Designing a minibinder for an MmcQ/YjbR family protein

The starting design is a 69-residue minibinder that lays two helices against its target, an MmcQ/YjbR family DNA-binding protein from the Terrabacteria group. None of these binders has been made or tested, so all structures and outcomes are computed predictions.

Target sequence: MSPSDRPSSPAVWARLRAICEALPGTTHKISHGELAWSVGEGRKARQFATTWDHHHDDRNGVLFAAPPGAQEQLVAGTPDHYFRPPYYGVRGWVGMYLDVADVDWDVVELHLGDAHQHTRG

Starting binder sequence: QPRRWRNWLVFVLDYFFRNPEKLSDDRLKRIERILAKALRAARKGGDDDLVAALDSYKQQLEEVMARRR

Binder residues discussed here are numbered 37 or lower, and target residues 67 or higher. On the binder's first helix, Trp8, Phe11, Val12, Tyr15 and Phe16 cover a target surface that includes Leu74, Tyr82, Val107, Leu110 and His111. On the second, Ile34 touches Val107, while Arg27, Arg30, Arg33 and Lys37 form salt bridges along the target's acidic Asp104, Asp106, Glu109 and Asp114.

Each design is compared with the parent sequence, meaning the best so far. Its substitutions carry forward only if it outperforms that sequence.

1. Problem: How does Phe11→Tyr + Phe16→Tyr + Ile34→Leu fare? Solution: It underperforms badly in silico. Tyr11 keeps the target's Gly77 but loses Gln73, Leu74 and Thr78, Tyr16 trades His111 for Asp114, and Leu34 leaves Val107. The changes look conservative, yet together they thin the nonpolar packing, a likely source of the cost.

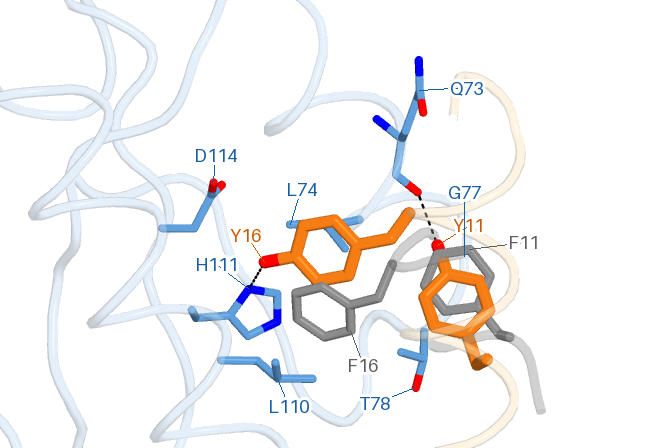
Phe11→Tyr and Phe16→Tyr, with old side chains in gray, new ones in orange, and target residues including Leu74, Gly77 and His111 in blue. These views use one predicted model apiece and draw its polar contacts as dashes; the text follows the consensus of the predictions, so the two can differ.

2. Problem: What does Tyr15→Trp do alone? Solution: It is predicted to be strongly deleterious. Tyrosine lies against the target's Ala70, Gln73, Leu74 and His111, whereas tryptophan keeps only Ala70 and reaches the loop residue Pro67. Among these neighbors, the larger ring apparently cannot settle where tyrosine sits.

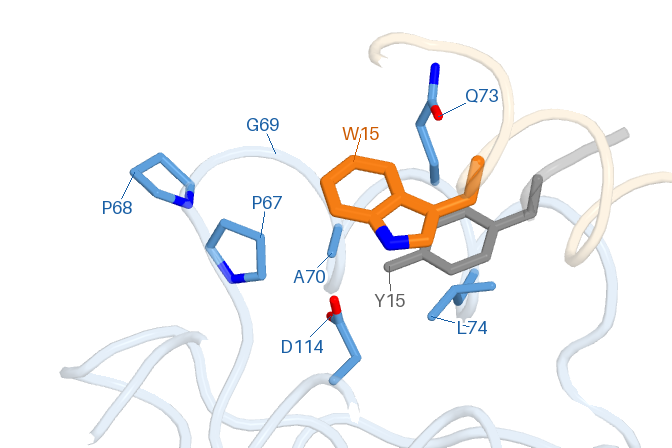
Tyr15→Trp near the target's Pro67, Ala70, Gln73 and Leu74.

3. Problem: What follows from Arg30→Asp + Arg33→Leu + Lys37→Phe on the second helix? Solution: The set is predicted to destabilize the complex severely. The original residues pair with the target's Asp104, Asp106 and Glu109, while the variant cannot be placed reliably. Removing positive charges and adding a negative one probably suits this acidic patch poorly.

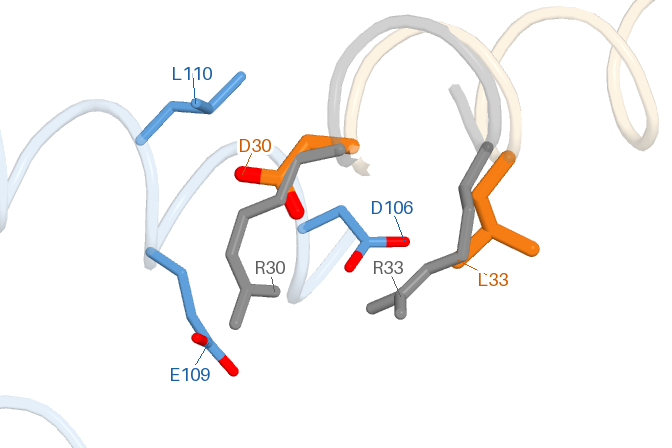
Arg30→Asp and Arg33→Leu, overlaid on the parent's pose beside the target's Asp106, Glu109 and Leu110.

4. Problem: How does the first helix take Phe11→Met + Tyr15→Phe + Phe16→Leu? Solution: This design falls far below the parent sequence in silico. The original rings span the target from Ala70 to His111. Losing flat aromatic surface may matter, but no trustworthy arrangement of the variant emerges to check that idea.

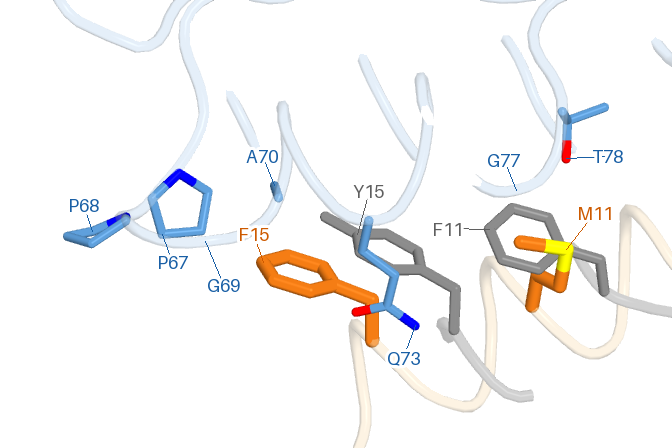
Tyr15→Phe and Phe11→Met with the target's Ala70, Gln73, Gly77 and Thr78.

5. Problem: What is the effect of Trp8→Val? Solution: A large destabilization is predicted. Tryptophan spreads across target residues including His81, Tyr82, Met96 and Val107 and hydrogen-bonds to Asp102. Valine reaches only Thr78 and Tyr82. The binder shifts, its Trp5 moving onto His81 and Met96 as Val12 and Tyr15 lose contacts, which suggests that valine cannot hold the helix in place.

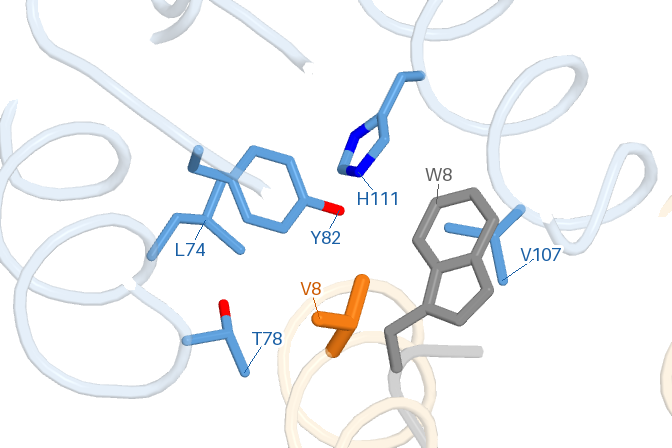
Trp8→Val, with the old binder overlaid on the new pose, near the target's Thr78, Tyr82 and Val107.

6. Problem: What happens with Arg27→Lys? Solution: It is predicted to be neutral, and arginine stays. Lysine likewise rests on the target's Leu110 and forms a salt bridge with Asp114, so either long, positive side chain seems able to do this job.

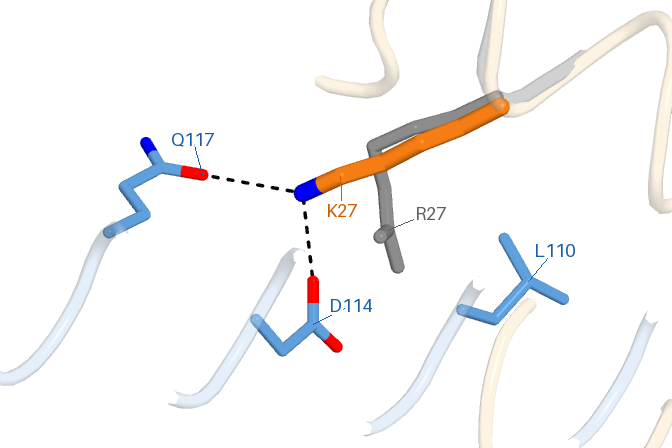
Arg27→Lys beside the target's Leu110, Asp114 and Gln117.

7. Problem: How does Trp8→Asn + Arg27→His + Arg30→Met compare? Solution: In silico, it underperforms by a wide margin. Asn8 hydrogen-bonds to the target's Tyr82 but covers much less surface than tryptophan. His27 and Met30 still touch the target, without the salt bridges to Asp114, Asp106 and Glu109. Lost packing and lost charge pairing could both contribute.

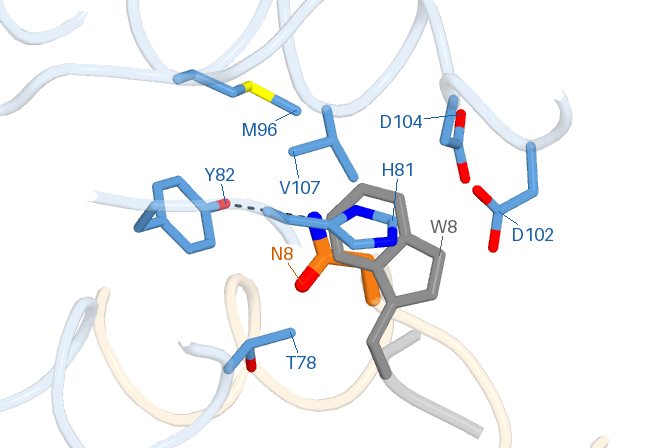
Trp8→Asn among the target's His81, Tyr82, Met96 and Val107.

8. Problem: What comes of Phe16→Met? Solution: The substitution is predicted to be highly deleterious. Methionine keeps the target's Leu110 but exchanges His111 for Asp114, and the binder's Tyr15 also loses His111. A flexible chain appears to be a poor stand-in for a rigid ring here.

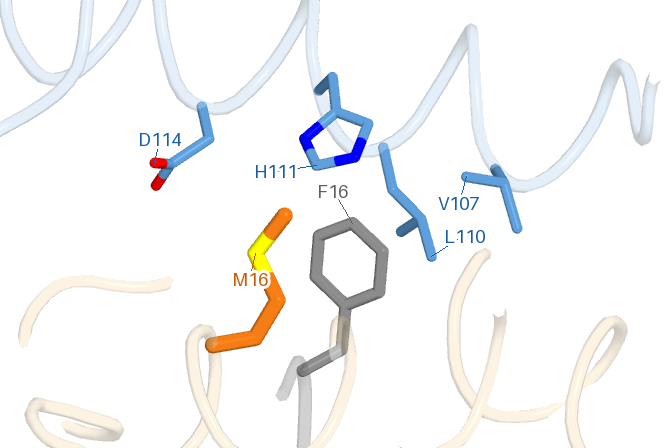
Phe16→Met against the target's Leu110, His111 and Asp114.

9. Problem: Where does Phe11→Leu + Arg30→Val + Ile34→Asn land? Solution: It is predicted to destabilize the complex greatly. Leu11 loses the target's Gln73 and Leu74, Val30 gives up the salt bridges and only grazes Leu110, and polar Asn34 leaves Val107. Any of these losses could be responsible.

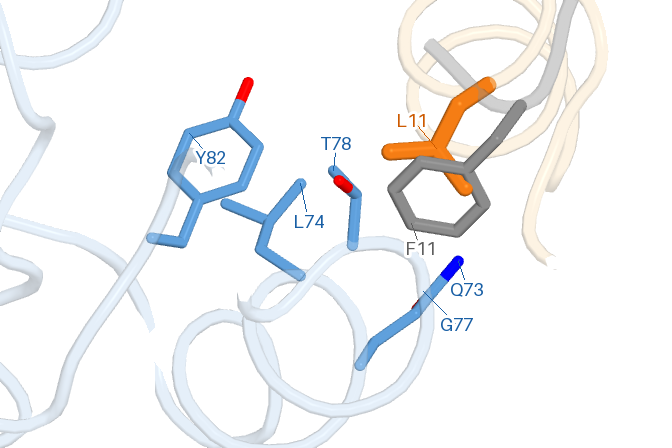
Phe11→Leu near the target's Gln73, Leu74, Gly77 and Thr78.

10. Problem: What about Tyr15→Phe + Arg18→Leu + Ile34→Val? Solution: The design underperforms heavily in silico. Phe15 loses the target's Gln73 but keeps its other partners, Leu18 on the first helix skims Gln73 as arginine does, and Val34 retains Asp106 and Val107. These small differences do not explain so large a drop.

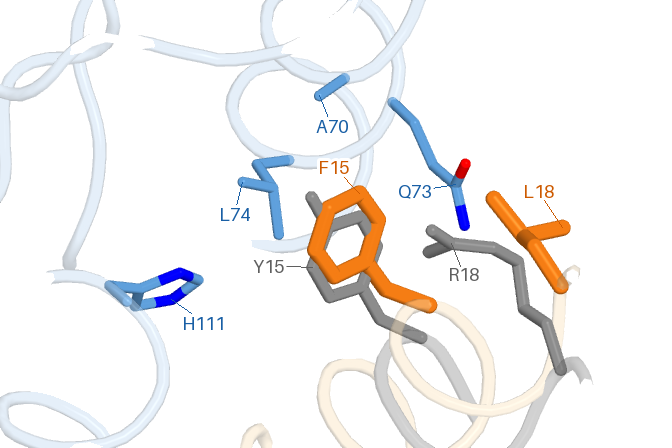
Tyr15→Phe and Arg18→Leu with the target's Ala70, Gln73, Leu74 and His111.

11. Problem: What does Arg27→Asn do? Solution: It is predicted to be beneficial and enters the parent sequence. Asparagine gives up the salt bridge to the target's Asp114 but stays against Leu110 and hydrogen-bonds to its backbone. Elsewhere, Ser24 meets Gln117 and Trp8 bonds to Tyr82, though some first-helix packing is lost. A short polar side chain may let this end of the second helix sit more snugly.

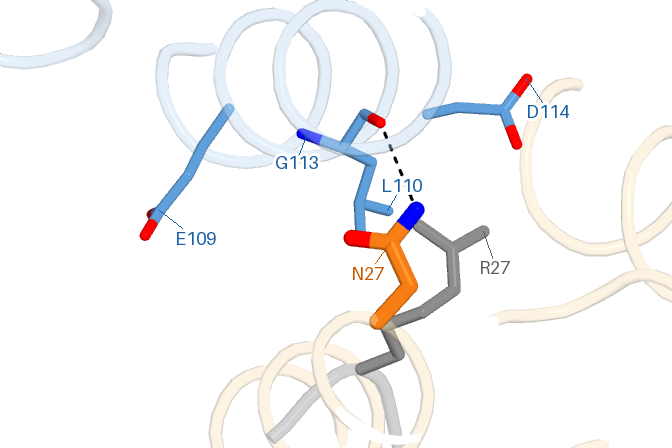
Arg27→Asn beside the target's Leu110, Gly113 and Asp114.

12. Problem: How does Phe11→Thr + Tyr15→Trp + Phe16→Tyr fare? Solution: It outperforms the parent sequence in silico, and all three substitutions carry forward. Thr11 keeps the target's Leu74, Gly77 and Thr78, Trp15 trades Leu74 for Gly69, and Tyr16 gains packing and a hydrogen bond with His111. Trp15 is costly alone in design 2, so context evidently matters. Perhaps the smaller residue at 11, one helical turn away, makes room for it.

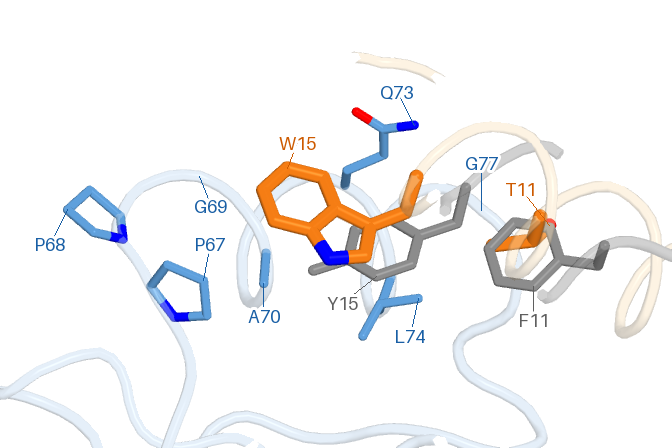
Tyr15→Trp and Phe11→Thr near the target's Gly69, Ala70, Leu74 and Gly77.

13. Problem: What results from Arg4→Lys + Tyr16→Phe + Asn27→Lys? Solution: The combination is predicted to be very deleterious. Early in the first helix, Arg4 pairs with the target's Asp80 and leans on His81, whereas lysine finds no lasting partner. Phe16 lacks the hydroxyl for bonding to His111. Lys27 gains a salt bridge to Asp114 and a hydrogen bond to Gln117, apparently too little to compensate.

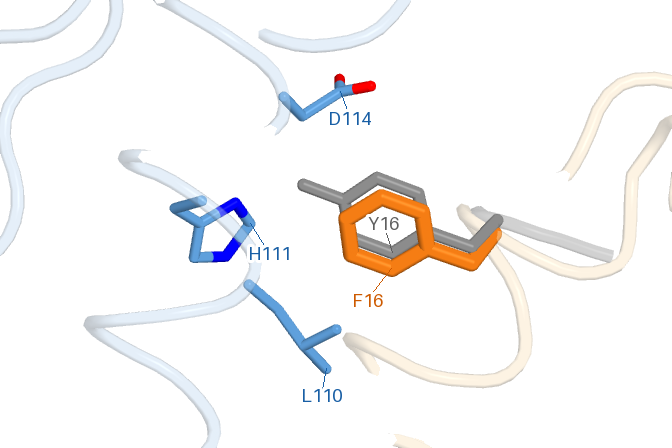
Tyr16→Phe against the target's Leu110, His111 and Asp114.

14. Problem: How does Arg4→His + Thr11→Lys + Asn27→Tyr compare? Solution: The modelled complex is sharply destabilized. His4 keeps the target's His81 but loses Asp80, and Lys11 leaves Leu74 and merely brushes Gly77 and Thr78. Tyr27 adds contacts, including a bond to the Leu110 backbone, so the looser first helix is a plausible, though unisolated, cause.

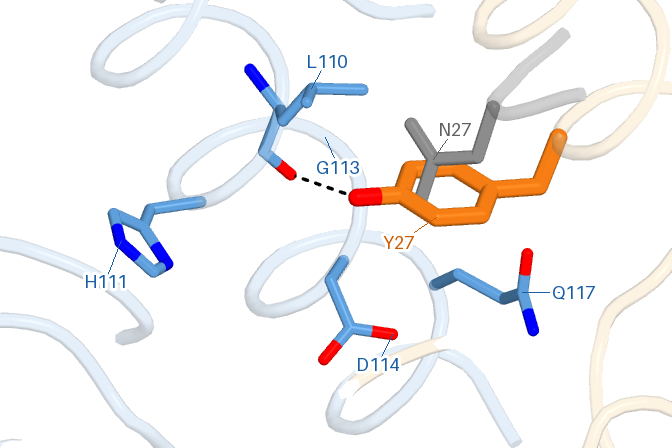
Asn27→Tyr near the target's Leu110, Gly113 and Asp114.

15. Problem: What is the effect of Lys22→His, in the loop between the binder's helices? Solution: The prediction is essentially no change, so lysine remains. Both residues hydrogen-bond to the target's Gln117 through their backbone, a contact that should depend little on the side chain.

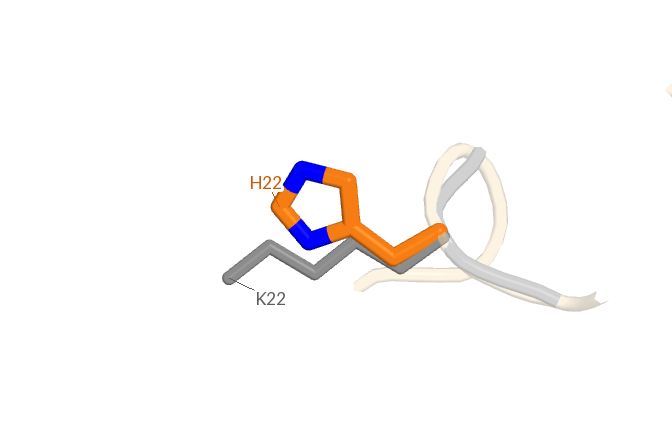
Lys22→His, with no target residue near enough to be drawn.

16. Problem: What happens with Trp8→His + Lys22→Arg + Ser24→Asp? Solution: The set is predicted to stabilize the complex and joins the parent sequence. In the loop, Arg22 adds a salt bridge to the target's Asp114 and Asp24 to Arg120, and both keep their backbone bonds to Gln117. His8 covers less than tryptophan but retains His81 and the hydrogen bond to Tyr82. The new charge pairs may outweigh the lost packing and Lys37's lost bridge to Asp104, although no substitution is tested alone.

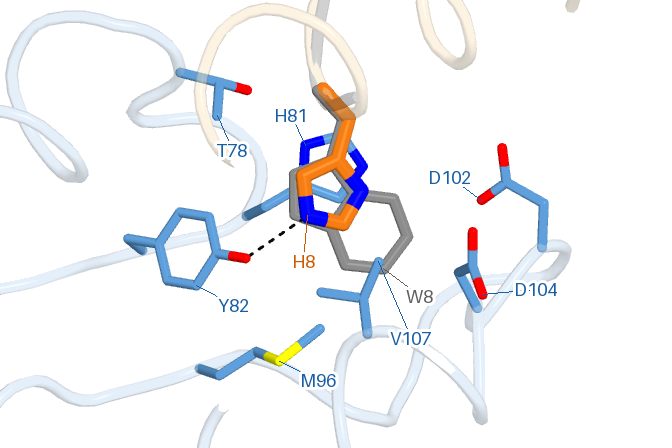
Trp8→His among the target's His81, Tyr82, Asp102 and Val107.

17. Problem: Where does Asp14→Leu + Leu23→Ile + Ile31→Asn land? Solution: It underperforms substantially in silico. Position 14 on the first helix still only grazes the target's Gln73, and loop position 23 loses its faint contact with Asp114 and Gln117. On the second helix, Asn31 keeps Leu110 but offers it a polar amide in place of hydrocarbon. That mismatch may contribute, as may the loss of Asn7's bond to Gly77 and Thr11's contact with Thr78.

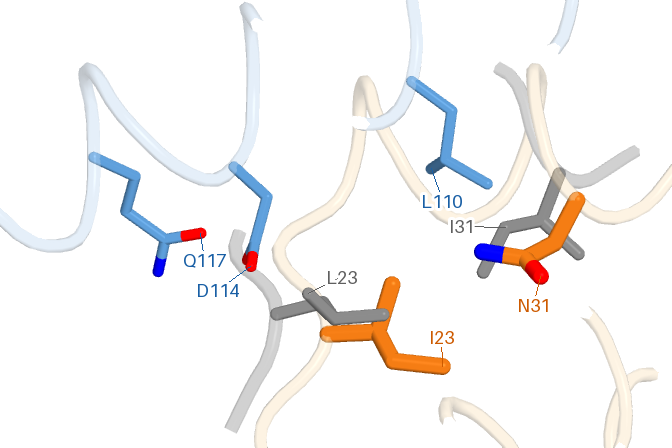
Ile31→Asn and Leu23→Ile with the target's Leu110, Asp114 and Gln117.

The best overall is design 16, which far outperforms the start in silico and has a confidently predicted interface. It carries Trp8→His + Phe11→Thr + Tyr15→Trp + Phe16→Tyr + Lys22→Arg + Ser24→Asp + Arg27→Asn.

Final binder sequence: QPRRWRNHLVTVLDWYFRNPERLDDDNLKRIERILAKALRAARKGGDDDLVAALDSYKQQLEEVMARRR

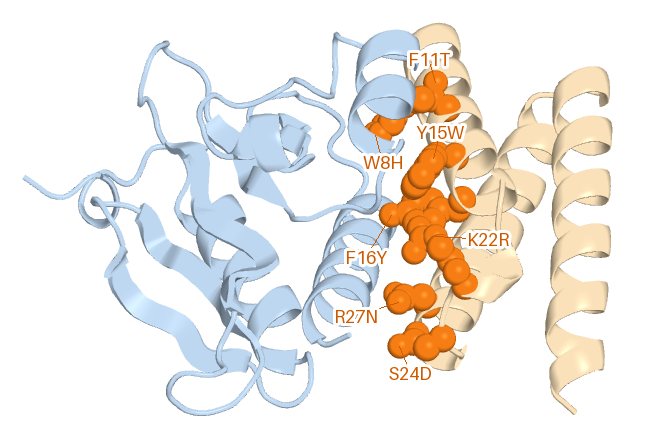
The whole final complex, with the target in pale blue, the binder in pale orange and the side chains that differ from the start as orange spheres.

What does this target want from a binder? Along the first helix, the predictions favor a ring at position 8, tryptophan or histidine, against the target's His81 and Tyr82, and an aromatic at 16 against Leu110 and His111. Thr11, Trp15 and Tyr16 are favored as a set, with Val12 packed among them and Arg4 reaching the target's Asp80.

In the loop and second helix, they favor complementary charge: Arg22 facing the target's Asp114, Asp24 facing Arg120, and positive residues at 30, 33 and 37 beside Asp106 and Glu109. A short asparagine at 27 bonds to the target's backbone, while isoleucines at 31 and 34 cover Leu110 and Val107.

The predictions argue against valine at 8, methionine at 16, and tryptophan at 15 in the otherwise unchanged starting design. On evidence from combined substitutions only, they also disfavor replacing Arg4, stripping the positive charge from 30, 33 and 37, and making 31 or 34 polar.